The surface this nanobody covers on the ribonuclease P protein component of Prochlorococcus marinus is a patch of β-sheet, the end of the neighbouring C-terminal helix and the short tail beyond it. Its centre is largely nonpolar, with exposed backbone and charged side chains around the rim.

Target sequence: MVLPKHMRLKGHRCFDFIYKEGSRFYSSSMVLRVTDANKKPQVKGKQSKTRHSIKCAISISNKVSKKSVTRNKLRRLFHHHLSLRLSNMACDNEIWAFISLKPSCMKNPDSTLLKECDKLLTKAGITK

Starting nanobody: DVQLVESGGGSVQAGGSLRLSCAASGKISRIWRMGWFRQAPGKEREGVAAGIVRSGITYYADSVKGRFTVSLDNAENTVYLQMNSLKPEDTALYYCAADFLVADNPLDPSKYKYWGQGTQVTVSS

This is the structural model for those sequences.
């Protein structure tokens, strides 16, 4: 399952911004970076306005696994989970959320990884 | 935007208790976090306690842990600071603050856009 189009965080400048300006939340298996879209420099062709959405992305480097099939399985797992948790979320803010998996995530079962993800989302205030 | 009005300040003897209230109005559905800050004469404003509205998670400065409790009443759009076992060092002007987005350090005053007028707390020995 892939993220719905309206949830996809895209563009090199968006990722550069969230790496520089995002608030960081850590667990043993991943890092969650979160920012308000209104803090970024104005994007070409965009007008500043209030958005009621969450956009997200996940990064899984070769350091996590050299096997693309493994990385794609993890990506599908997290995309499905994030879609279930966040796609219908009413929010008066536009929030960008970016998850980076650490190599250590390979030591944990899928259920543990998703529980870690949920704890970070709650700590950031994205979910209850 | 957001208006914040504090109340409940006053004078109390060391060891006493006070409860501060902060009522929020305006675009309150956008508030992501609220916090309490204080500034003593000649000192920088510092974070005391903060809460994340959606999750209810709270944060405290080390100097107030176990003595102060922050709580949120979403039905009344109000945040409270219960201050117990007060010390003369707690004497300060106390401010309520709010912001529309999460921060790595919810006790950092530079991370808050909306501020109340402040309410004085004086603790005599």
């Amino acid at each position: 399952m892939v993220l719905p189009k309206h949830m996809r965080l895209k563009g090199h400048r968006c990722f550069d911004f969230i790496y520089k300006e995002g608030s960081r939340f850590y667990s043993s298996s991943m890092v969650l970076r979160v920012t308000d879209a209104n803090k970024k420099p104005q994007v070409k062709g965009k007008q500043s306005k209030t958005r009621h959405s969450i956009k997200c992305a996940i990064s899984i480097s070769n350091k996590v696994s050299k096997k693309s099939v493994t990385r794609n399985k993890l990506r599908r797992l997290f995309h499905h989970h994030l879609s279930l948790r966040l796609s219908n979320m009413a929010c008066d803010n536009e929030i960008w959320a970016f998850i980076s998996l650490k190599p250590s995530c390979m030591k944990n079962p899928d259920s543990t990884l998703l529980k870690e993800c949920d704890k970070l989302l709650t700590k950031a205030g994205i979910t209850k | 935007d957001v208006q914040l009005v504090e109340s409940g300040g006053g004078s109390v003897q060391a060891g006493g208790s006070l409860r501060l209230s902060c009522a929020a109005s305006g675009k309150i559905s956008r508030i992501w976090r609220m916090g309490w800050f204080r500034q003593a004469p000649g000192k920088e404003r510092e974070g005391v306690a903060a809460g994340i509205v959606r999750s209810g998670i709270t944060y405290y400065a080390d100097s107030v842990k176990g003595r102060f409790t922050v709580s949120l009443d979403n039905a009344e759009n109000t945040v409270y600071l219960q201050m117990n076992s007060l010390k003369p060092e707690d004497t300060a002007l106390y401010y309520c603050a709010a912001d529309f987005l999460v921060a790595d350090n919810p006790l950092d005053p530079s991370k808050y856009k909306y501020w109340g007028q402040g309410t004085q707390v004086t603790v005599s020995s």

At the outset, the binder's CDR1 sets W32 among target C91, I95, G125 and I126, with S29 and R30 beside target D92. CDR2 follows the helix end and tail, while CDR3 lies across the sheet at target S23, F25 and V34. All structures and binding outcomes here are computed, and none is measured. Each step mutates the template, meaning the best design so far.

## Step 1: D99N

Introducing D99N into the binder decreases its predicted affinity for the target. D99, in CDR3, has no lasting contact with the target, yet the neutral amide leaves the nanobody without a reliably modelled binding position. The carboxylate may support the loop from within, but the interface contacts offer no explanation. D99 stays.

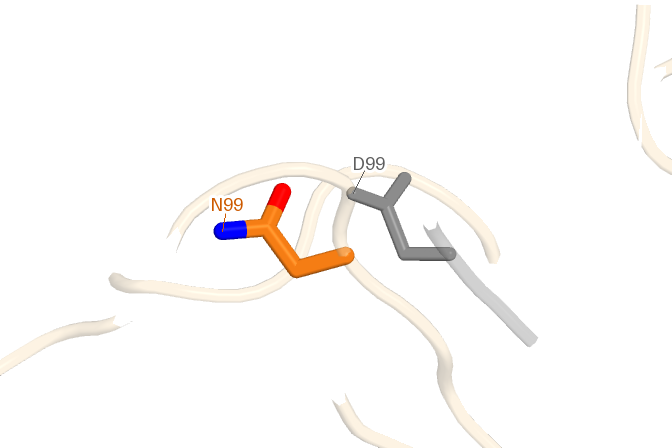
The binder's D99N site, with the old side chain in gray and the new in orange; target residues, blue in close-ups, are too distant to appear here. Only one of the repeated predictions is pictured each time, with dashes for its possible hydrogen bonds; a bond that most other predictions lack is treated as absent in the text.

## Step 2: R54D/V102L

In predicted binding, the R54D/V102L variant is impaired. In the template, R54 of CDR2 rests against target M89 and G125 and hydrogen-bonds to the I126 backbone, while V102 of CDR3 fits against target F25, V34 and A124. The variant cannot be placed with certainty and is dropped. Charge reversal, crowding by the larger leucine, or both could be responsible.

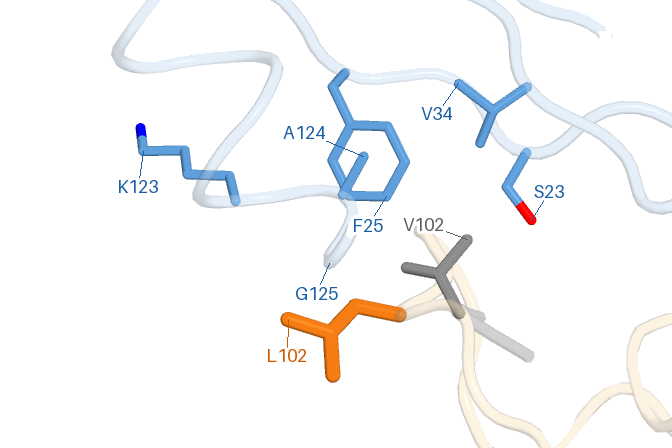
The binder's V102L mutation near target S23, F25, V34 and A124.

## Step 3: R30K

According to the prediction, the R30K variant binds the target less well than the template. Binder R30 lies against target D92, and with lysine no dependable complex emerges. Since the positive charge is preserved, the reach or flat guanidinium group of arginine probably matters. The template keeps R30.

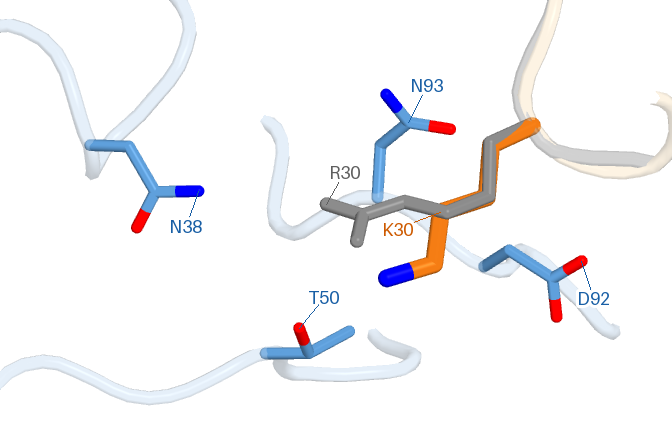
R30K overlaid on the template's pose, with target N38, D92 and N93.

## Step 4: R54S

Introducing R54S lowers the binder's computed affinity. Serine is too short to reproduce arginine's span from target M89 to the I126 backbone, and the variant's placement is uncertain. This single mutation suggests that losing the arginine is costly even without a charge reversal, and R54 is retained.

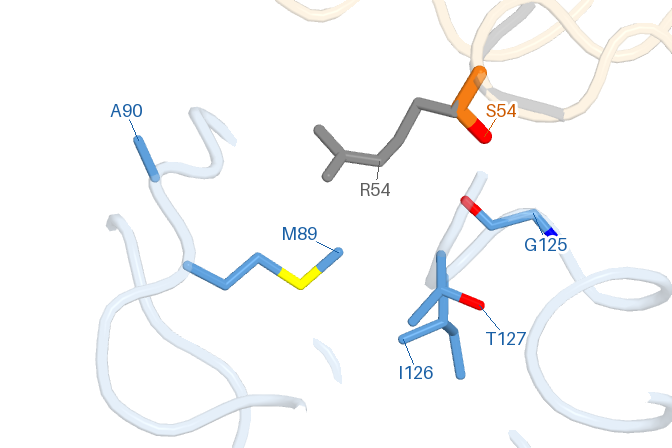
R54S overlaid on the template's pose, with target M89, G125 and I126.

## Step 5: S29R/Y59E/F100L

Modelled binding is impaired in the S29R/Y59E/F100L variant. All three loops change: binder S29 hydrogen-bonds to target D92, Y59 grazes target K123, and the F100 backbone bonds to target N93. No clear binding geometry remains, and the loss cannot be assigned to any one mutation. Charges that look complementary to target D92 and K123 are not enough in this combination, which is discarded.

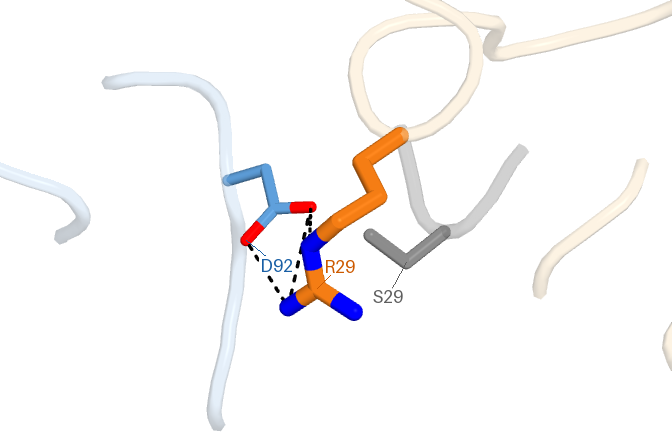
The binder's S29R mutation beside target D92.

## Step 6: S55N

The S55N variant is predicted to bind better than the template. In CDR2, S55 touches target T122 and hydrogen-bonds to its backbone. Asparagine keeps that bond, adds one to the target T127 backbone and lies against G125 and K128. Binder I52 also replaces R54 in packing against target G125. The longer amide appears well suited to bridging the helix end and the tail, and this variant becomes the template.

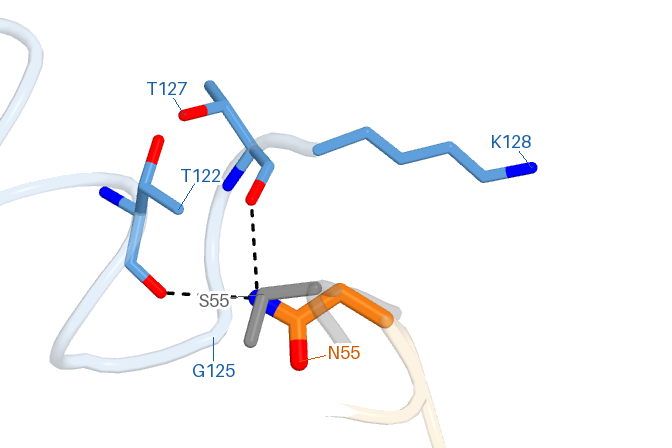
The binder's S55N mutation with target T122, G125, T127 and K128.

## Step 7: R54G

Introducing R54G sharply decreases predicted affinity. In the current template, binder R54 hydrogen-bonds to the backbone of target G125 and I126 and leans on I126. With glycine, the complex is poorly defined. Removing the side chain probably sacrifices this hold on the tail and may also loosen CDR2, so R54 remains.

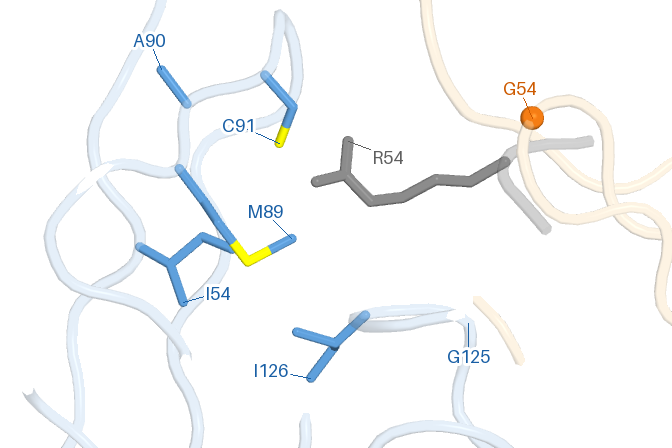
R54G overlaid on the template's pose, with target M89, C91, G125 and I126.

## Step 8: S29D/R30I/N55L

Computed binding is severely impaired for S29D/R30I/N55L. The template's S29 bonds to target D92, its R30 now forms a salt bridge with target D36, and its N55 bonds to the target backbone. The variant has no trustworthy placement and is set aside. Aspartate may repel target D92, and the isoleucine and leucine side chains cannot hydrogen-bond, but their separate costs are unknown.

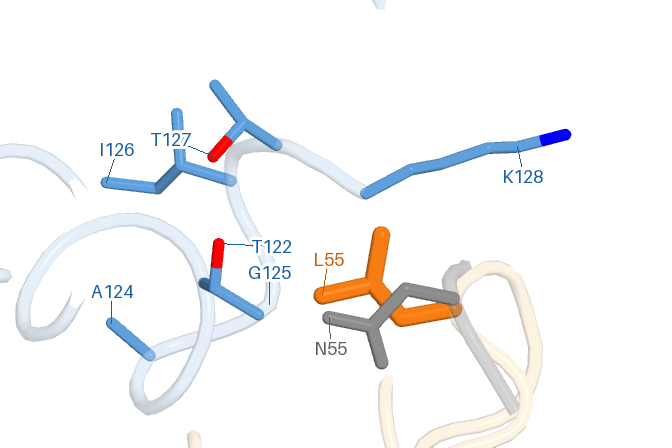
N55L overlaid on the template's pose, with target T122, G125, T127 and K128.

## Step 9: R30A

According to the prediction, R30A binds more weakly than the template. Besides pairing with target D36, binder R30 contacts target N38 and D92 and bonds through its backbone to N93. Alanine leaves the binding mode unresolved. Taken with the lysine result, this suggests that the acidic rim favors arginine's particular length and bonding geometry. The template is unchanged.

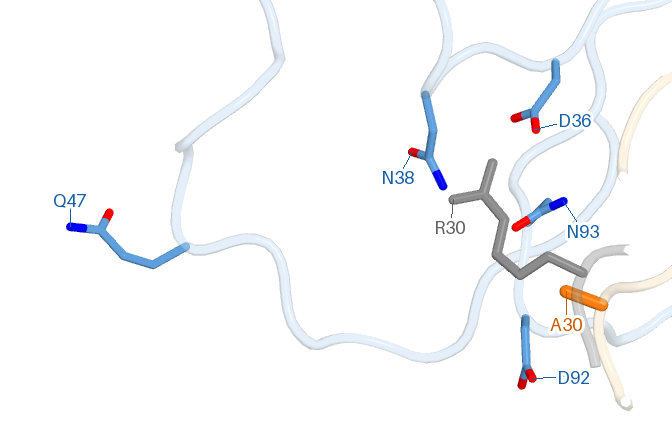
The binder's R30A mutation with target D36, N38, D92 and N93.

## Step 10: V102P

Introducing V102P increases the binder's predicted affinity. Proline preserves valine's backbone hydrogen bond to target S23 and its contacts with F25 and V34, and it reaches target A124, which valine no longer does in this template. Binder L101 loses contact with target K39. The compact ring plausibly fits the nonpolar patch while stiffening CDR3. P102 is carried forward.

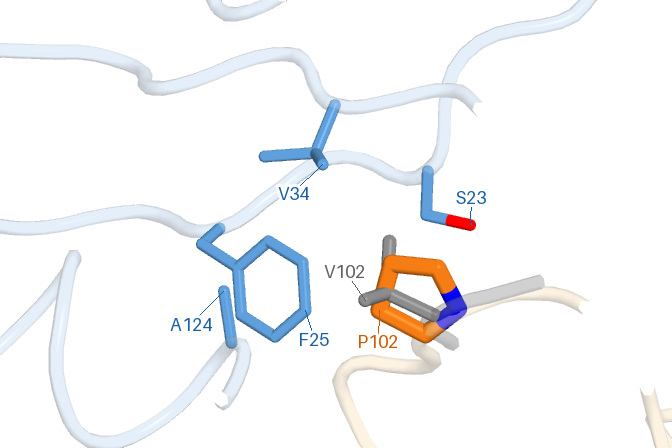
The binder's V102P mutation with target S23, F25, V34 and A124.

## Step 11: A103S

In modelled binding, the A103S variant is essentially unchanged. This CDR3 alanine only brushes target S23 and F25, and serine likewise skims F25. Binder R30 and L101 pick up contacts with target N38 and K39, respectively, without evident benefit. A small hydroxyl seems tolerated at this edge, but the template keeps alanine.

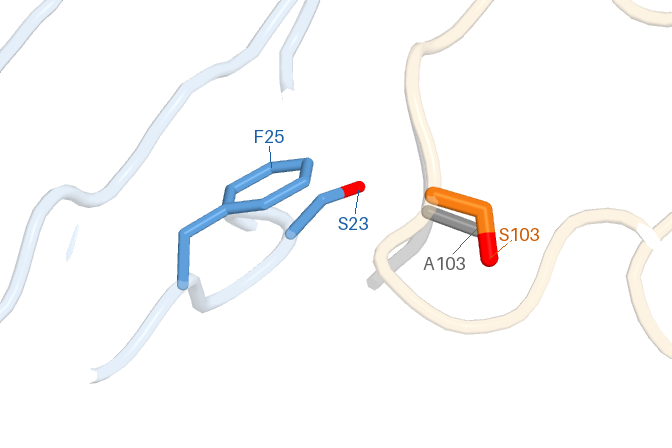
The binder's A103S mutation beside target S23 and F25.

## Step 12: I52L/A103S

The I52L/A103S variant is predicted to bind about as well as the template. In CDR2, I52 sits against target G125, whereas leucine only loosely approaches target T122 through G125. Binder S103 remains peripheral. Binder R30 gains contact with target N38 and N93, while binder W32 loses target N93 and R54 loses its bonds to the target's tail. These shifts may offset one another, and neither mutation is adopted here.

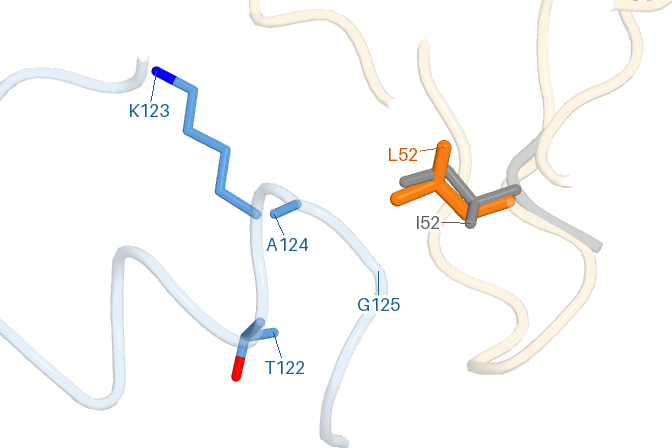
The binder's I52L mutation with target T122, K123, A124 and G125.

## Step 13: R33M/I52L

Introducing R33M/I52L greatly increases computed affinity. Neither arginine nor methionine at CDR1 position 33 steadily touches the target, and L52 meets target G125 as isoleucine does. Their neighbours change more: binder W32 trades target N93 and G125 for V34 and T35, the S29 backbone gains a bond to target N93, and R54 loses its bond to target G125.

Because I52L makes little difference alongside A103S, R33M may be acting indirectly, seating W32 on the sheet. It is not tested alone, however, so the gain belongs to the pair, and both enter the template.

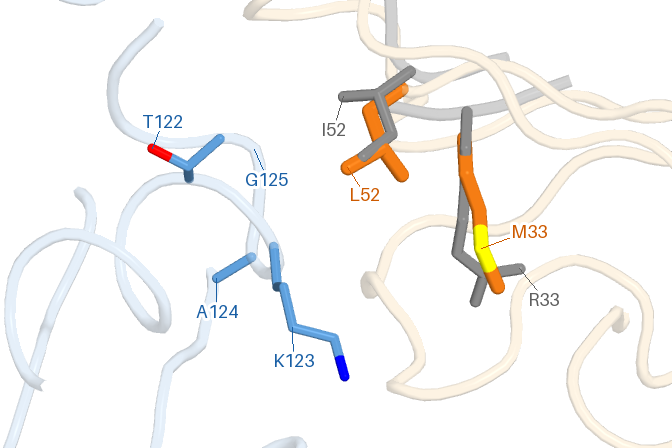
The binder's I52L and R33M mutations, with target T122 through G125.

## Step 14: V53T/A103S/D104E

Predicted binding is improved in the V53T/A103S/D104E variant. In CDR3, D104 contacts target F25 and forms a salt bridge with K123. The longer glutamate stays against F25 but exchanges the bridge for a hydrogen bond to the target Y26 backbone. Binder position 53, in CDR2, has no persistent target contact before or after, and position 103 still grazes target F25. Reaching the strand backbone may help, although no mutation is isolated as the cause. All three are carried forward.

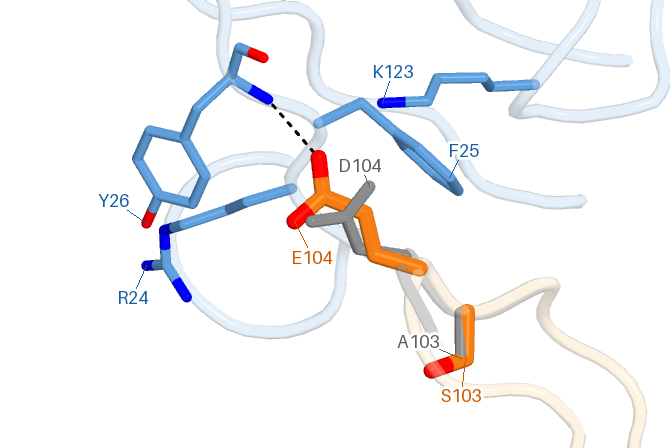
The binder's D104E and A103S mutations with target R24, F25, Y26 and K123.

## Step 15: N55S/E104D

According to the prediction, the double reversion N55S/E104D binds less well than the template. Binder S55 still touches target G125 and D104 still touches target F25, but the hydrogen bonds to the target backbone at T122, T127 and Y26 disappear. A new contact between binder R54 and target I95 does not make up the difference. The shorter side chains probably lack the necessary reach, though their effects are not separated. N55 and E104 stay.

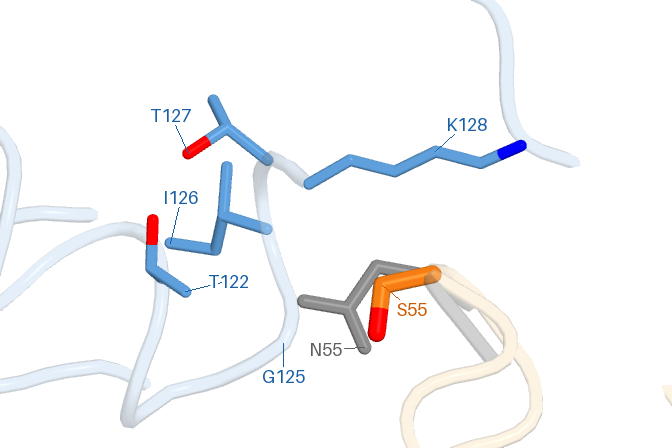
The binder's N55S mutation with target T122, G125 and T127.

## Step 16: L52Y/R54K/N55D

Introducing L52Y/R54K/N55D greatly reduces expected affinity. In the template's CDR2, L52 meets target G125, R54 now pairs with target D36, and N55 bonds to the backbone of target T122 and T127. The variant finds no convincing orientation and is dropped. Tyrosine may crowd the tail, lysine may pair less well, and aspartate lacks the amide that can donate to backbone carbonyls. Any of these could contribute.

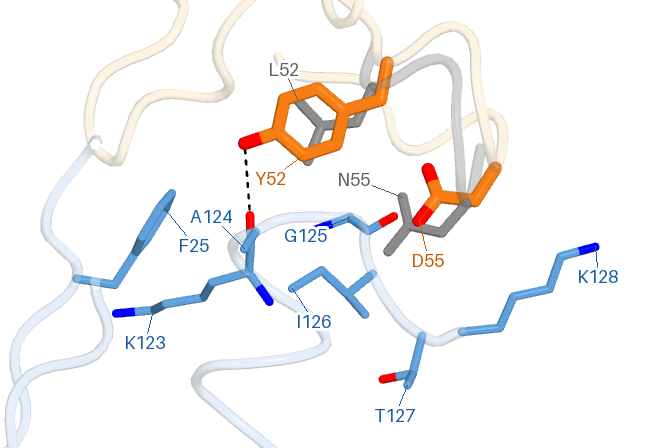
The binder's N55D and L52Y mutations with target F25 and K123 through K128.

## Step 17: S103V

Modelled binding is strongly impaired by S103V. Valine, like serine, makes only glancing contact with target F25, so the local contacts do not explain the loss. Farther away, binder W32 loses target T35, N55 no longer rests against target T127, and R54 gives up its salt bridge to target D36 while gaining contact with C91. The β-branched side chain may distort CDR3 and shift the whole nanobody. S103 is kept.

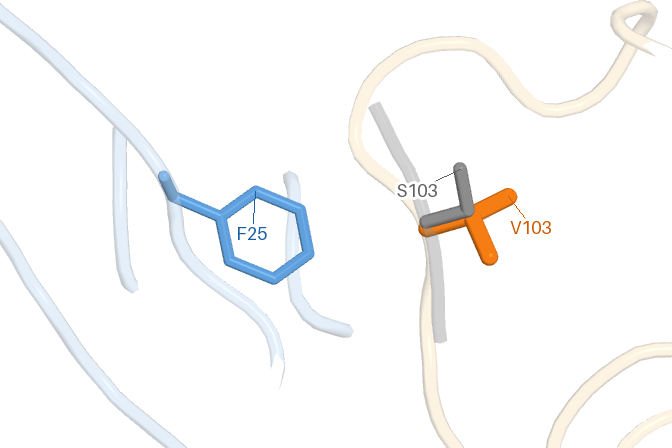
The binder's S103V mutation beside target F25.

## The resulting design and the target's preferences

The best design is the template from step 14, which carries R33M/I52L/V53T/S55N/V102P/A103S/D104E. It is predicted to bind far better than the starting nanobody, and its interface is modelled with confidence.

Final sequence: DVQLVESGGGSVQAGGSLRLSCAASGKISRIWMMGWFRQAPGKEREGVAAGLTRNGITYYADSVKGRFTVSLDNAENTVYLQMNSLKPEDTALYYCAADFLPSENPLDPSKYKYWGQGTQVTVSS

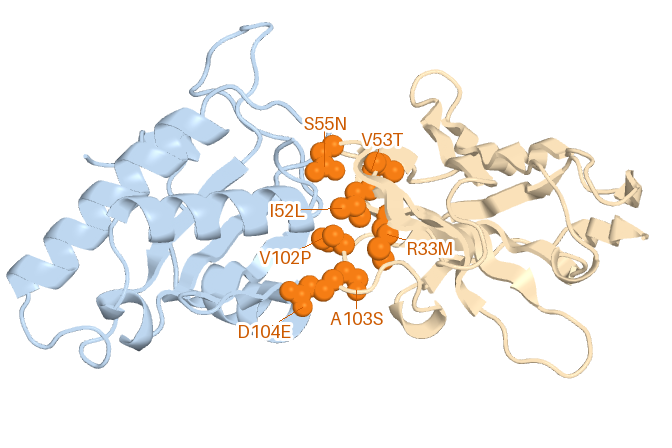
The whole final complex, with the target in pale blue, the binder in pale orange and the side chains that differ from the start as orange spheres.

The predictions favor a binder that covers the sheet with nonpolar rings. W32, never itself mutated, lies on target V34, T35, D36 and I95, and a compact P102 fits against target F25, V34 and A124. Around this core, they favor polar side chains with enough reach: arginines at binder positions 30 and 54 beside target D36, asparagine at 55 for the backbone of target T122 and T127, and, less certainly, glutamate at 104 for the backbone of target Y26. Methionine at 33 together with leucine at 52 appears to support this arrangement.

The predictions disfavor shortening either arginine, even to lysine at position 30, and replacing D99 with its amide. Position 103 is best kept small, as alanine or serine rather than valine. Leucine or aspartate at 55, tyrosine at 52 and leucine at 102 also warrant caution, although each fares poorly only in combination with other mutations and is untested alone.